Student: An exposed phenylalanine sits beside a proline on the target, a GGDEF domain-containing protein from Geobacillus sp. Sah69. A 72-residue minibinder is modelled over it.

The target sequence: MLHLYKLLKETKEEERLLAVYFIDLARFKNINDSLGHSVGDEVLKQMADRFRTVLDQKLFLTRAGGDEFVAVAPRVNYQFILAYVRTIQQVLARPLEIEGRELILSANIGISVFPFDGEDLNTLLGHADMALYHAKEEGKFYQFYHRTINQRLIRETILESHLHRAIEIKY

The starting binder: MSVVKRFLKKNGKEYMEEGKEGLENIENLDEDEREALFPFVYGLIRLILKYGDEEFKEDVREFAKLVEKYSQ

Backbone model:
Amino acid sequence: MLHLYKLLKETKEEERLLAVYFIDLARFKNINDSLGHSVGDEVLKQMADRFRTVLDQKLFLTRAGGDEFVAVAPRVNYQFILAYVRTIQQVLARPLEIEGRELILSANIGISVFPFDGEDLNTLLGHADMALYHAKEEGKFYQFYHRTINQRLIRETILESHLHRAIEIKY
Amino acid sequence: MSVVKRFLKKNGKEYMEEGKEGLENIENLDEDEREALFPFVYGLIRLILKYGDEEFKEDVREFAKLVEKYSQ
């Protein structure tokens, strides 16, 4: 967690976008219940190793607790954010081999973006967690944090510009 | 100057152009790319309206028209 605070501080100084991914391993409780906690711990270790290997130095990964991971990608645009989602999906799609077994995992991902969805780590994590909850609810692999789409905001932006022009012309 | 104001001053025009390009090529985007594009463009508009200077407010009107056009 301390490394995430450092990354966000550096991103604020660089004034670029940063994406936060909250990743929850689906059915991890079932693995612990049926195969034992030592198998579950090995699953988490191998998954963390895979994320680190495949994501290289482009994303910072940490374990948030239990079956949850947090990944942070600095200096992104919306296309890079999506590309990293697809990379995470590829990591999960490869079977794990643990104690002579092949295990296939799935996950859900919630995404928040600095500075759109928050200016501090706790806010960004909370919003990514809300997006994660909605991804699970809707059966989606991933979801961006949404504020309710506000067509009124867009319309008011256009109208406000017209009112400014009308006031200037009045005299 | 706030973090968001510095973000907009340094990079806001670049990100607005990225959003415009995505919107203008929306027919070539798959569903996932559209899913990523709209939170990005709405987020950018909201920040410009809240923190942007007068230079950005004229630009954001044009950008908002594109978003309205392609959000239907």

How should I read the outcomes?

Tutor: The structures and all effects on binding are a model's predictions, plausible guesses that have not been measured. Each step makes replacements in the binder and is compared with the baseline, the best design so far.

Student: What happens with Y15->H and L47->F?

Tutor: Y15, in helix 1, touches target L17 and hydrogen-bonds to its backbone, while L47, in helix 2, rests on target P115 and F116. The pair scores far below the baseline, with no reliable placement. Histidine may be too short for that bond, or phenylalanine too bulky for its spot.

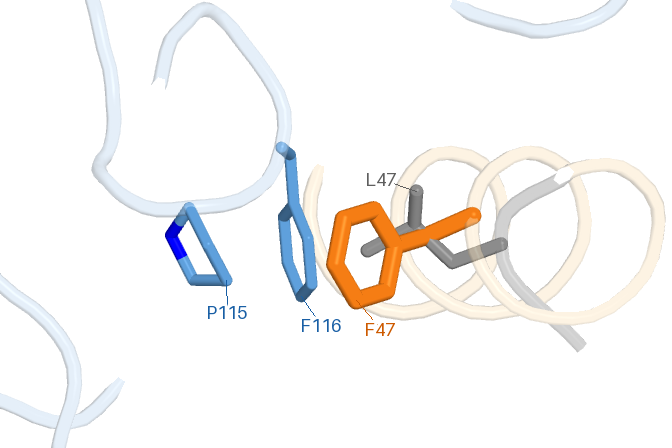
L47->F beside target P115 and F116, with the old side chain gray, the new one orange and target residues blue. In every panel, a dashed line is a polar contact in that particular model; only those that persist from model to model count as bonds in the text.

Student: And V3->Y, G43->M, L44->F and R46->A?

Tutor: V3 contacts target K12 and F114. G43 grazes target F116, L44 lies against it, and R46 bonds to its backbone while touching target R147. The calculation strongly disfavors the set and cannot place the binder. Three enlarged side chains could crowd the interface, and alanine cannot make arginine's bond.

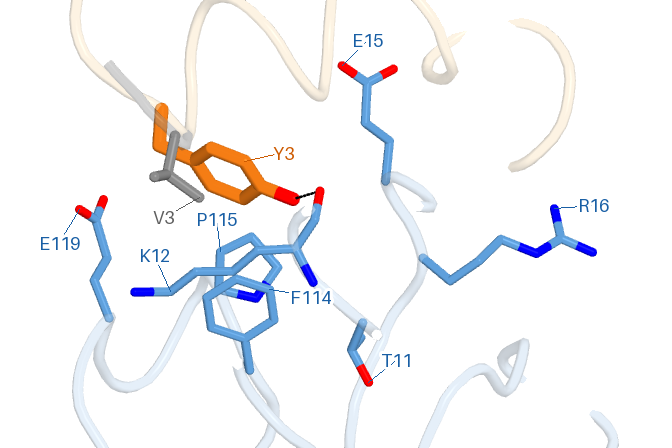
V3->Y near target K12, F114 and P115.

Student: What about G43->Y with V60->R?

Tutor: G43 lies just at the edge of target F116, and V60, in helix 3, has no steady partner. The modelled interface deteriorates sharply, leaving the docking uncertain. Position 43 may lack room for a large side chain, though neither step tests that alone.

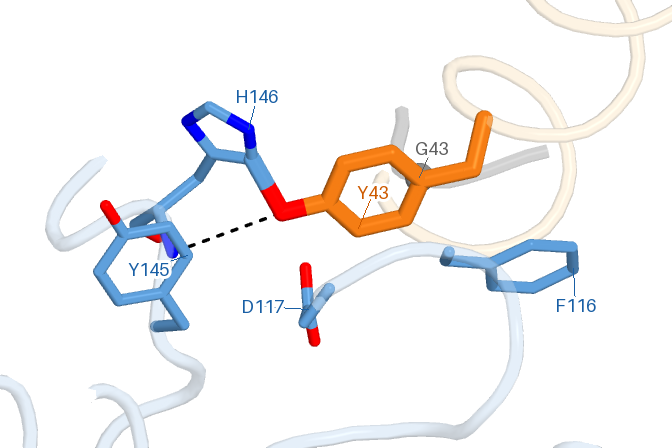
G43->Y with target F116, D117, Y145 and H146.

Student: How do F7->R and K10->H fare?

Tutor: F7 nestles among target E15, R16, L17 and P115, and K10 forms a salt bridge with that glutamate. This variant is predicted to bind far more weakly, in no dependable orientation. Trading a ring for a positive charge beside target R16 is a plausible cause.

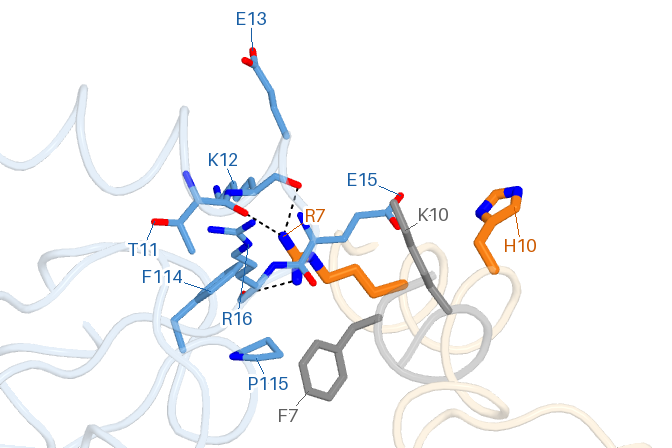
F7->R and K10->H near target E15, R16 and P115.

Student: Suppose the step is N11->R, P39->I, I45->L and R61->K.

Tutor: N11 hydrogen-bonds to target R16 and the backbone of target E15. P39, I45 and R61 touch target F144, I154 and S161, respectively. The modelled interface improves, and this becomes the baseline.

The binder shifts, with R11 bonding to the backbone of target E14 and E15 despite the like charge of target R16. I39 keeps target F144, L45 skims target L163, and K61 meets target I167. Arginine's reach may help, as may removing a proline from helix 2, but the credit cannot be divided.

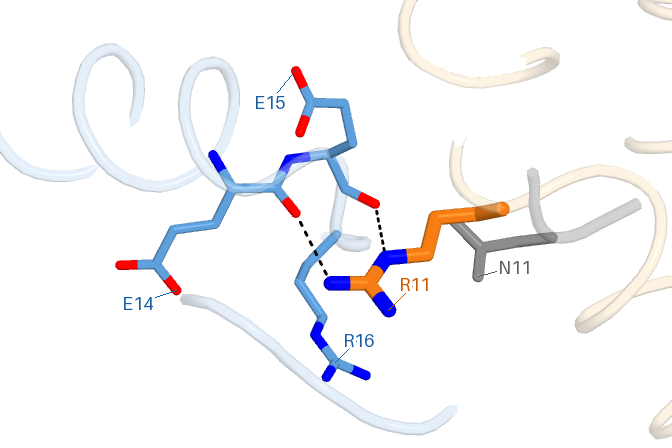
N11->R beside target E14, E15 and R16.

Student: What comes of L29->M and S71->A?

Tutor: L29, in a loop, has no lasting contact, and S71 hydrogen-bonds to target E160. The pair scores above the baseline and is carried forward. M29 now lies against target Y78, while A71 gives up the bond. Flexible methionine on an aromatic ring may outweigh a polar contact that water can replace.

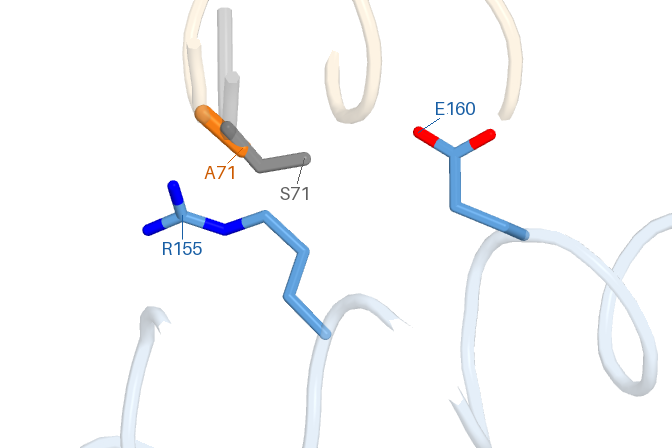
S71->A with target R155 and E160.

Student: And D30->F with E35->S?

Tutor: D30 makes a salt bridge with target R86, while E35 bonds to target Y142 and touches target F144. The step is computed to be very unfavorable. Neither new residue holds a contact, and binder D32 also loses target Y142, which suggests this patch prefers acidic partners.

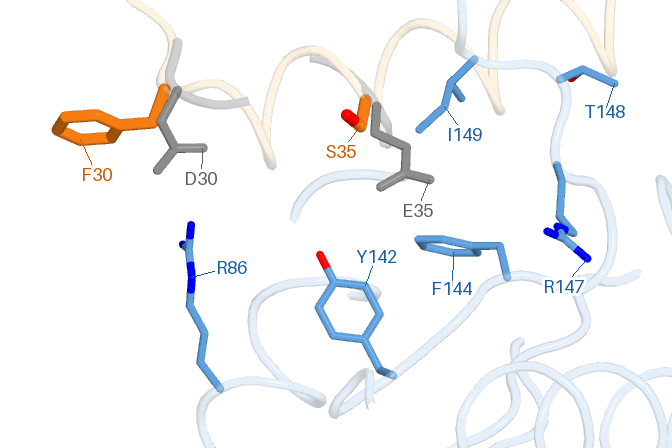
E35->S and D30->F near target R86, Y142 and F144.

Student: What do F7->K and R46->W do?

Tutor: F7 still sits between target L17 and P115, whereas R46 now only brushes target F116, D117 and H146. The result falls far below the baseline in the calculation, with no trustworthy arrangement. Both positive residues tried at position 7 accompany large losses, so the ring probably matters, although neither comes alone.

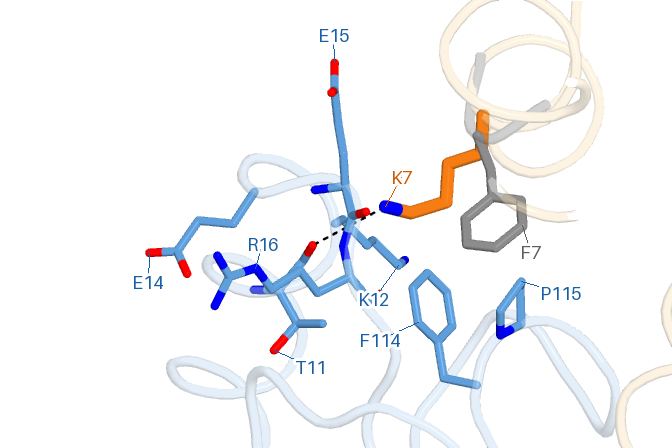
F7->K among target E15, R16, F114 and P115.

Student: Take G22->D, E33->V, K50->E and Q72->R.

Tutor: E33 touches target L82 and pairs with target R86. G22 and K50 graze target Y78 and K170, respectively, and Q72 has no regular partner. Predicted binding is much weaker, and the binder's position is unresolved. Losing the salt bridge could contribute, as could putting a charge in glycine's small space.

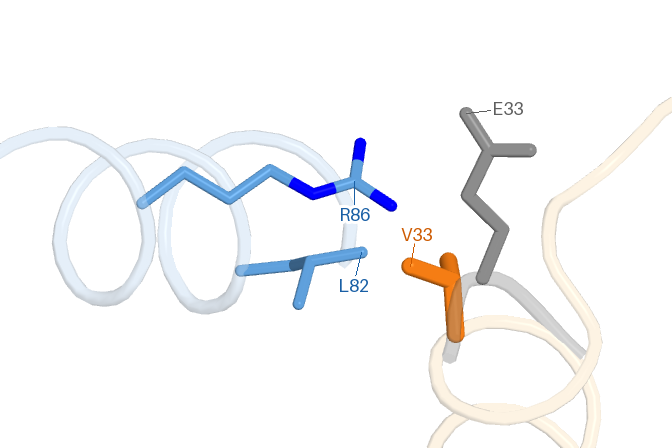
E33->V, laid onto the earlier design's pose, with target L82 and R86.

Student: How about L37->W, R46->N, L47->Y and L49->F?

Tutor: L37 rests on target Y78, R46 lightly meets the target loop around F116, and L47 covers target P115 and F116. L49 touches target A166 and I167, its backbone bonding to target K170. The set is disfavored by the calculation, though less severely than the previous one.

The binder shifts. W37 and Y47 keep their partners, Y47 adds a bond to target E119, and F49 moves to target I154 and T157. Binder V3, V4 and F7 each lose a contact, so the added bulk may displace helix 1.

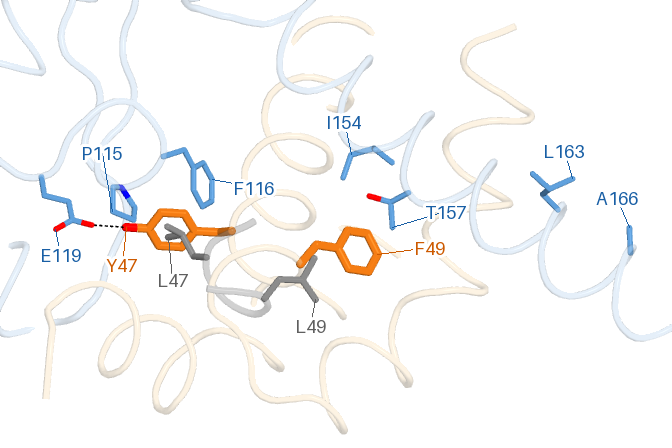
L49->F and L47->Y with target P115, F116, E119, I154 and T157.

Student: What follows from D30->Q and L45->R?

Tutor: D30 pairs with target R86, and L45 has no consistent contact. The modelled interface deteriorates greatly, and no clear docking emerges. Glutamine lacks the charge for the salt bridge, and arginine may disturb the binder's own packing.

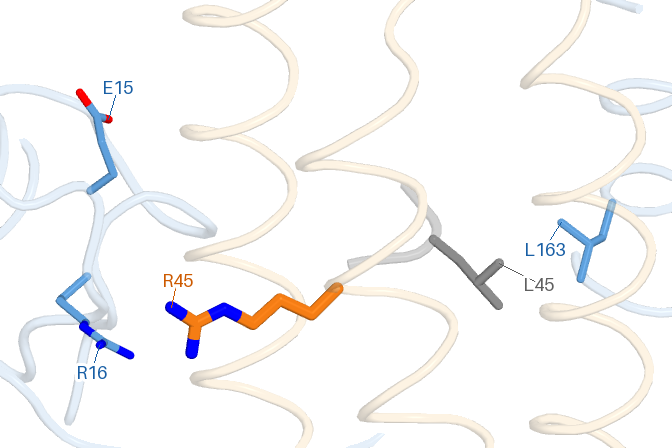
L45->R, laid onto the earlier design's pose, with target E15, R16 and L163.

Student: And K10->R with G22->I?

Tutor: K10 lies along target E15, and G22 just reaches target Y78. This scores far below the baseline, without a credible placement. Since arginine preserves the charge, crowding by isoleucine is the likelier suspect, but that is an inference.

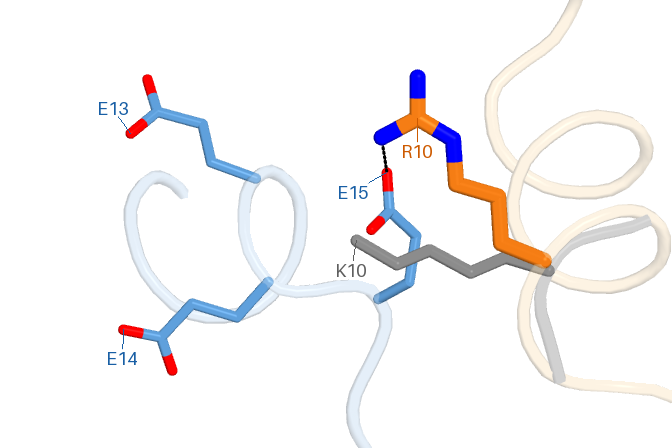
K10->R beside target E13, E14 and E15.

Student: What about I48->Y and E55->D?

Tutor: I48 brushes target K170 and Y171, while E55, in a loop, has no steady target partner. The pair is computed to be favorable and joins the baseline. Y48 only skims target K170, and D55 makes no lasting contact, so their own contacts do not explain the gain. Elsewhere, binder Y51 gains a hydrogen bond to target E119.

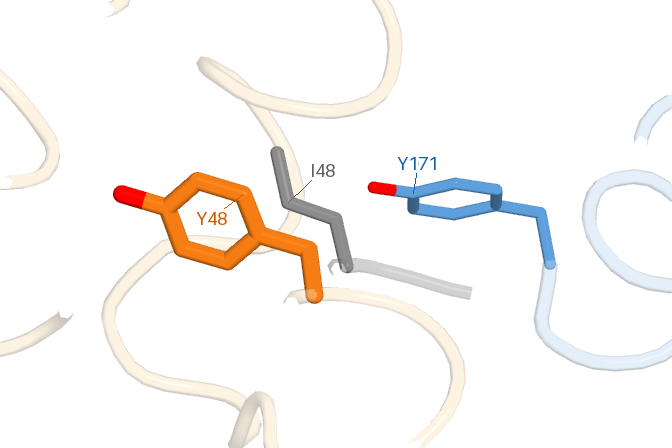
I48->Y near target Y171.

Student: How do R6->F, R11->A, F40->Y and Y70->F compare?

Tutor: R6 forms a salt bridge with target E15, and R11 bonds to the backbone of target E14. F40 contacts target L17, Y78 and F116, and Y70 grazes target Q151. The variant is predicted to bind much more weakly. Y40 keeps the same neighbors, but F6 and F70 hold nothing and A11 scarcely reaches target E15. Losing the arginines' polar contacts seems the best explanation.

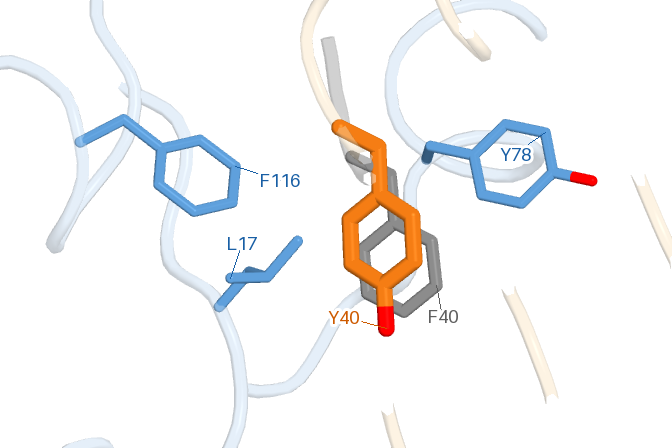
F40->Y among target L17, Y78 and F116.

Student: And L37->I with Y48->K?

Tutor: L37 leans on target Y78, and Y48 is at the fringe of target K170. The calculation heavily disfavors the pair. I37 retains its partner, K48 has none, and binder Y42 loses target I154. Lysine may be repelled by target K170, and isoleucine generally suits a helix less well than leucine.

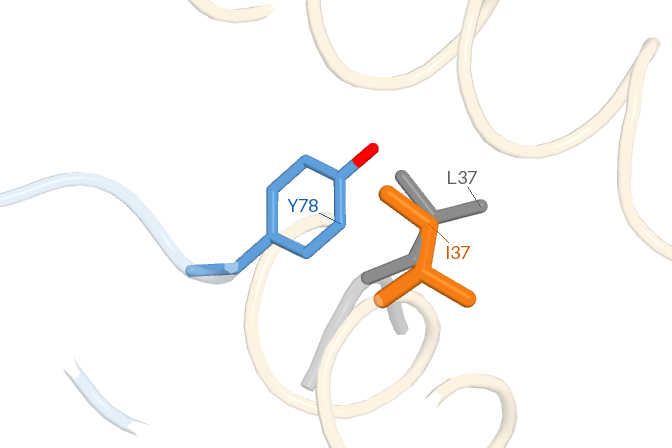
L37->I against target Y78.

Student: What happens with L45->R and K57->R?

Tutor: L45 lightly touches target L163 and I167, and K57 lies against target Y171. The step scores far below the baseline. The binder shifts, and neither arginine finds a steady partner. Both steps containing L45->R fare badly, perhaps because a charge suits these nonpolar surroundings poorly.

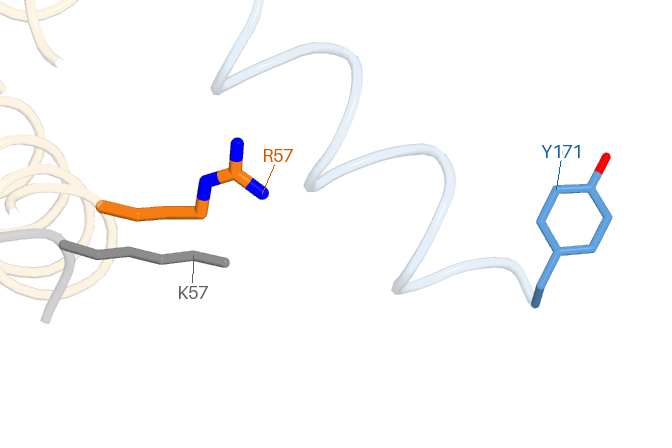
K57->R near target Y171.

Student: And R6->N with E18->N?

Tutor: R6 pairs with target E15, and E18 rests against target Y78. The modelled interface deteriorates severely, with no convincing placement. Asparagine is shorter than either and uncharged, so it probably preserves neither contact.

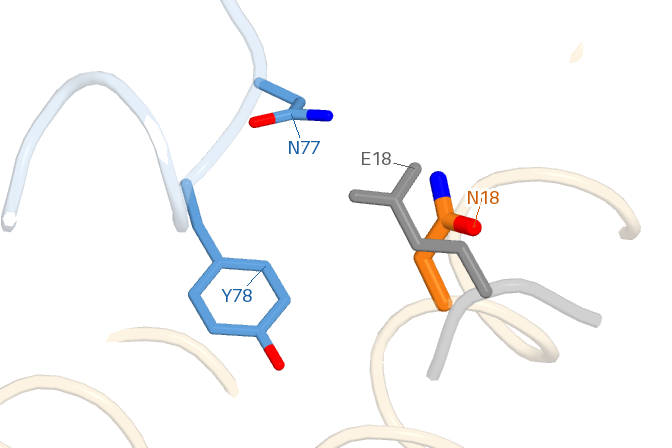
E18->N with target N77 and Y78.

Student: Which design is best overall?

Tutor: The one carrying N11->R, L29->M, P39->I, I45->L, I48->Y, E55->D, R61->K and S71->A. It scores far above the start, and its interface is confidently predicted.

Its sequence: MSVVKRFLKKRGKEYMEEGKEGLENIENMDEDEREALFIFVYGLLRLYLKYGDEDFKEDVKEFAKLVEKYAQ

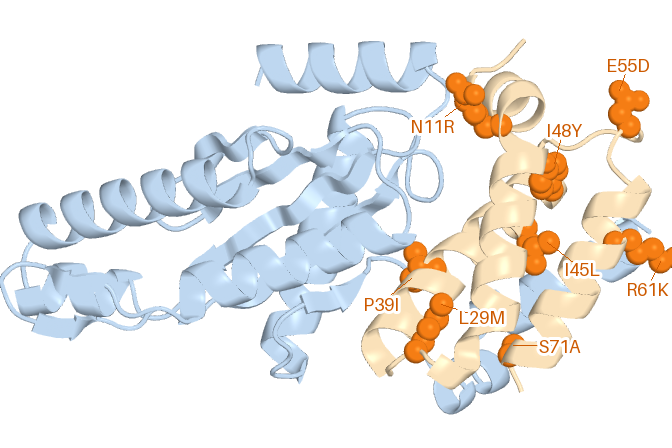
The final complex, with the target pale blue, the binder pale orange and side chains that differ from the start as orange spheres.

Student: So what does this target want from a binder?

Tutor: The predictions favor a nonpolar center, with binder F7, F40, L44 and L47 covering the patch formed by target L17, P115 and F116, and binder L37 on target Y78. Around it they favor matched polar groups: arginines at binder positions 6 and 11 for target E15 and the neighboring backbone, and acids at 30, 32, 33 and 35 for target R86 and Y142.

They disfavor positive charge at binder positions 7, 45 and 48, larger residues in place of G22 or G43, and removal of the salt bridges. Every step combines replacements, so each preference at a single position remains an inference.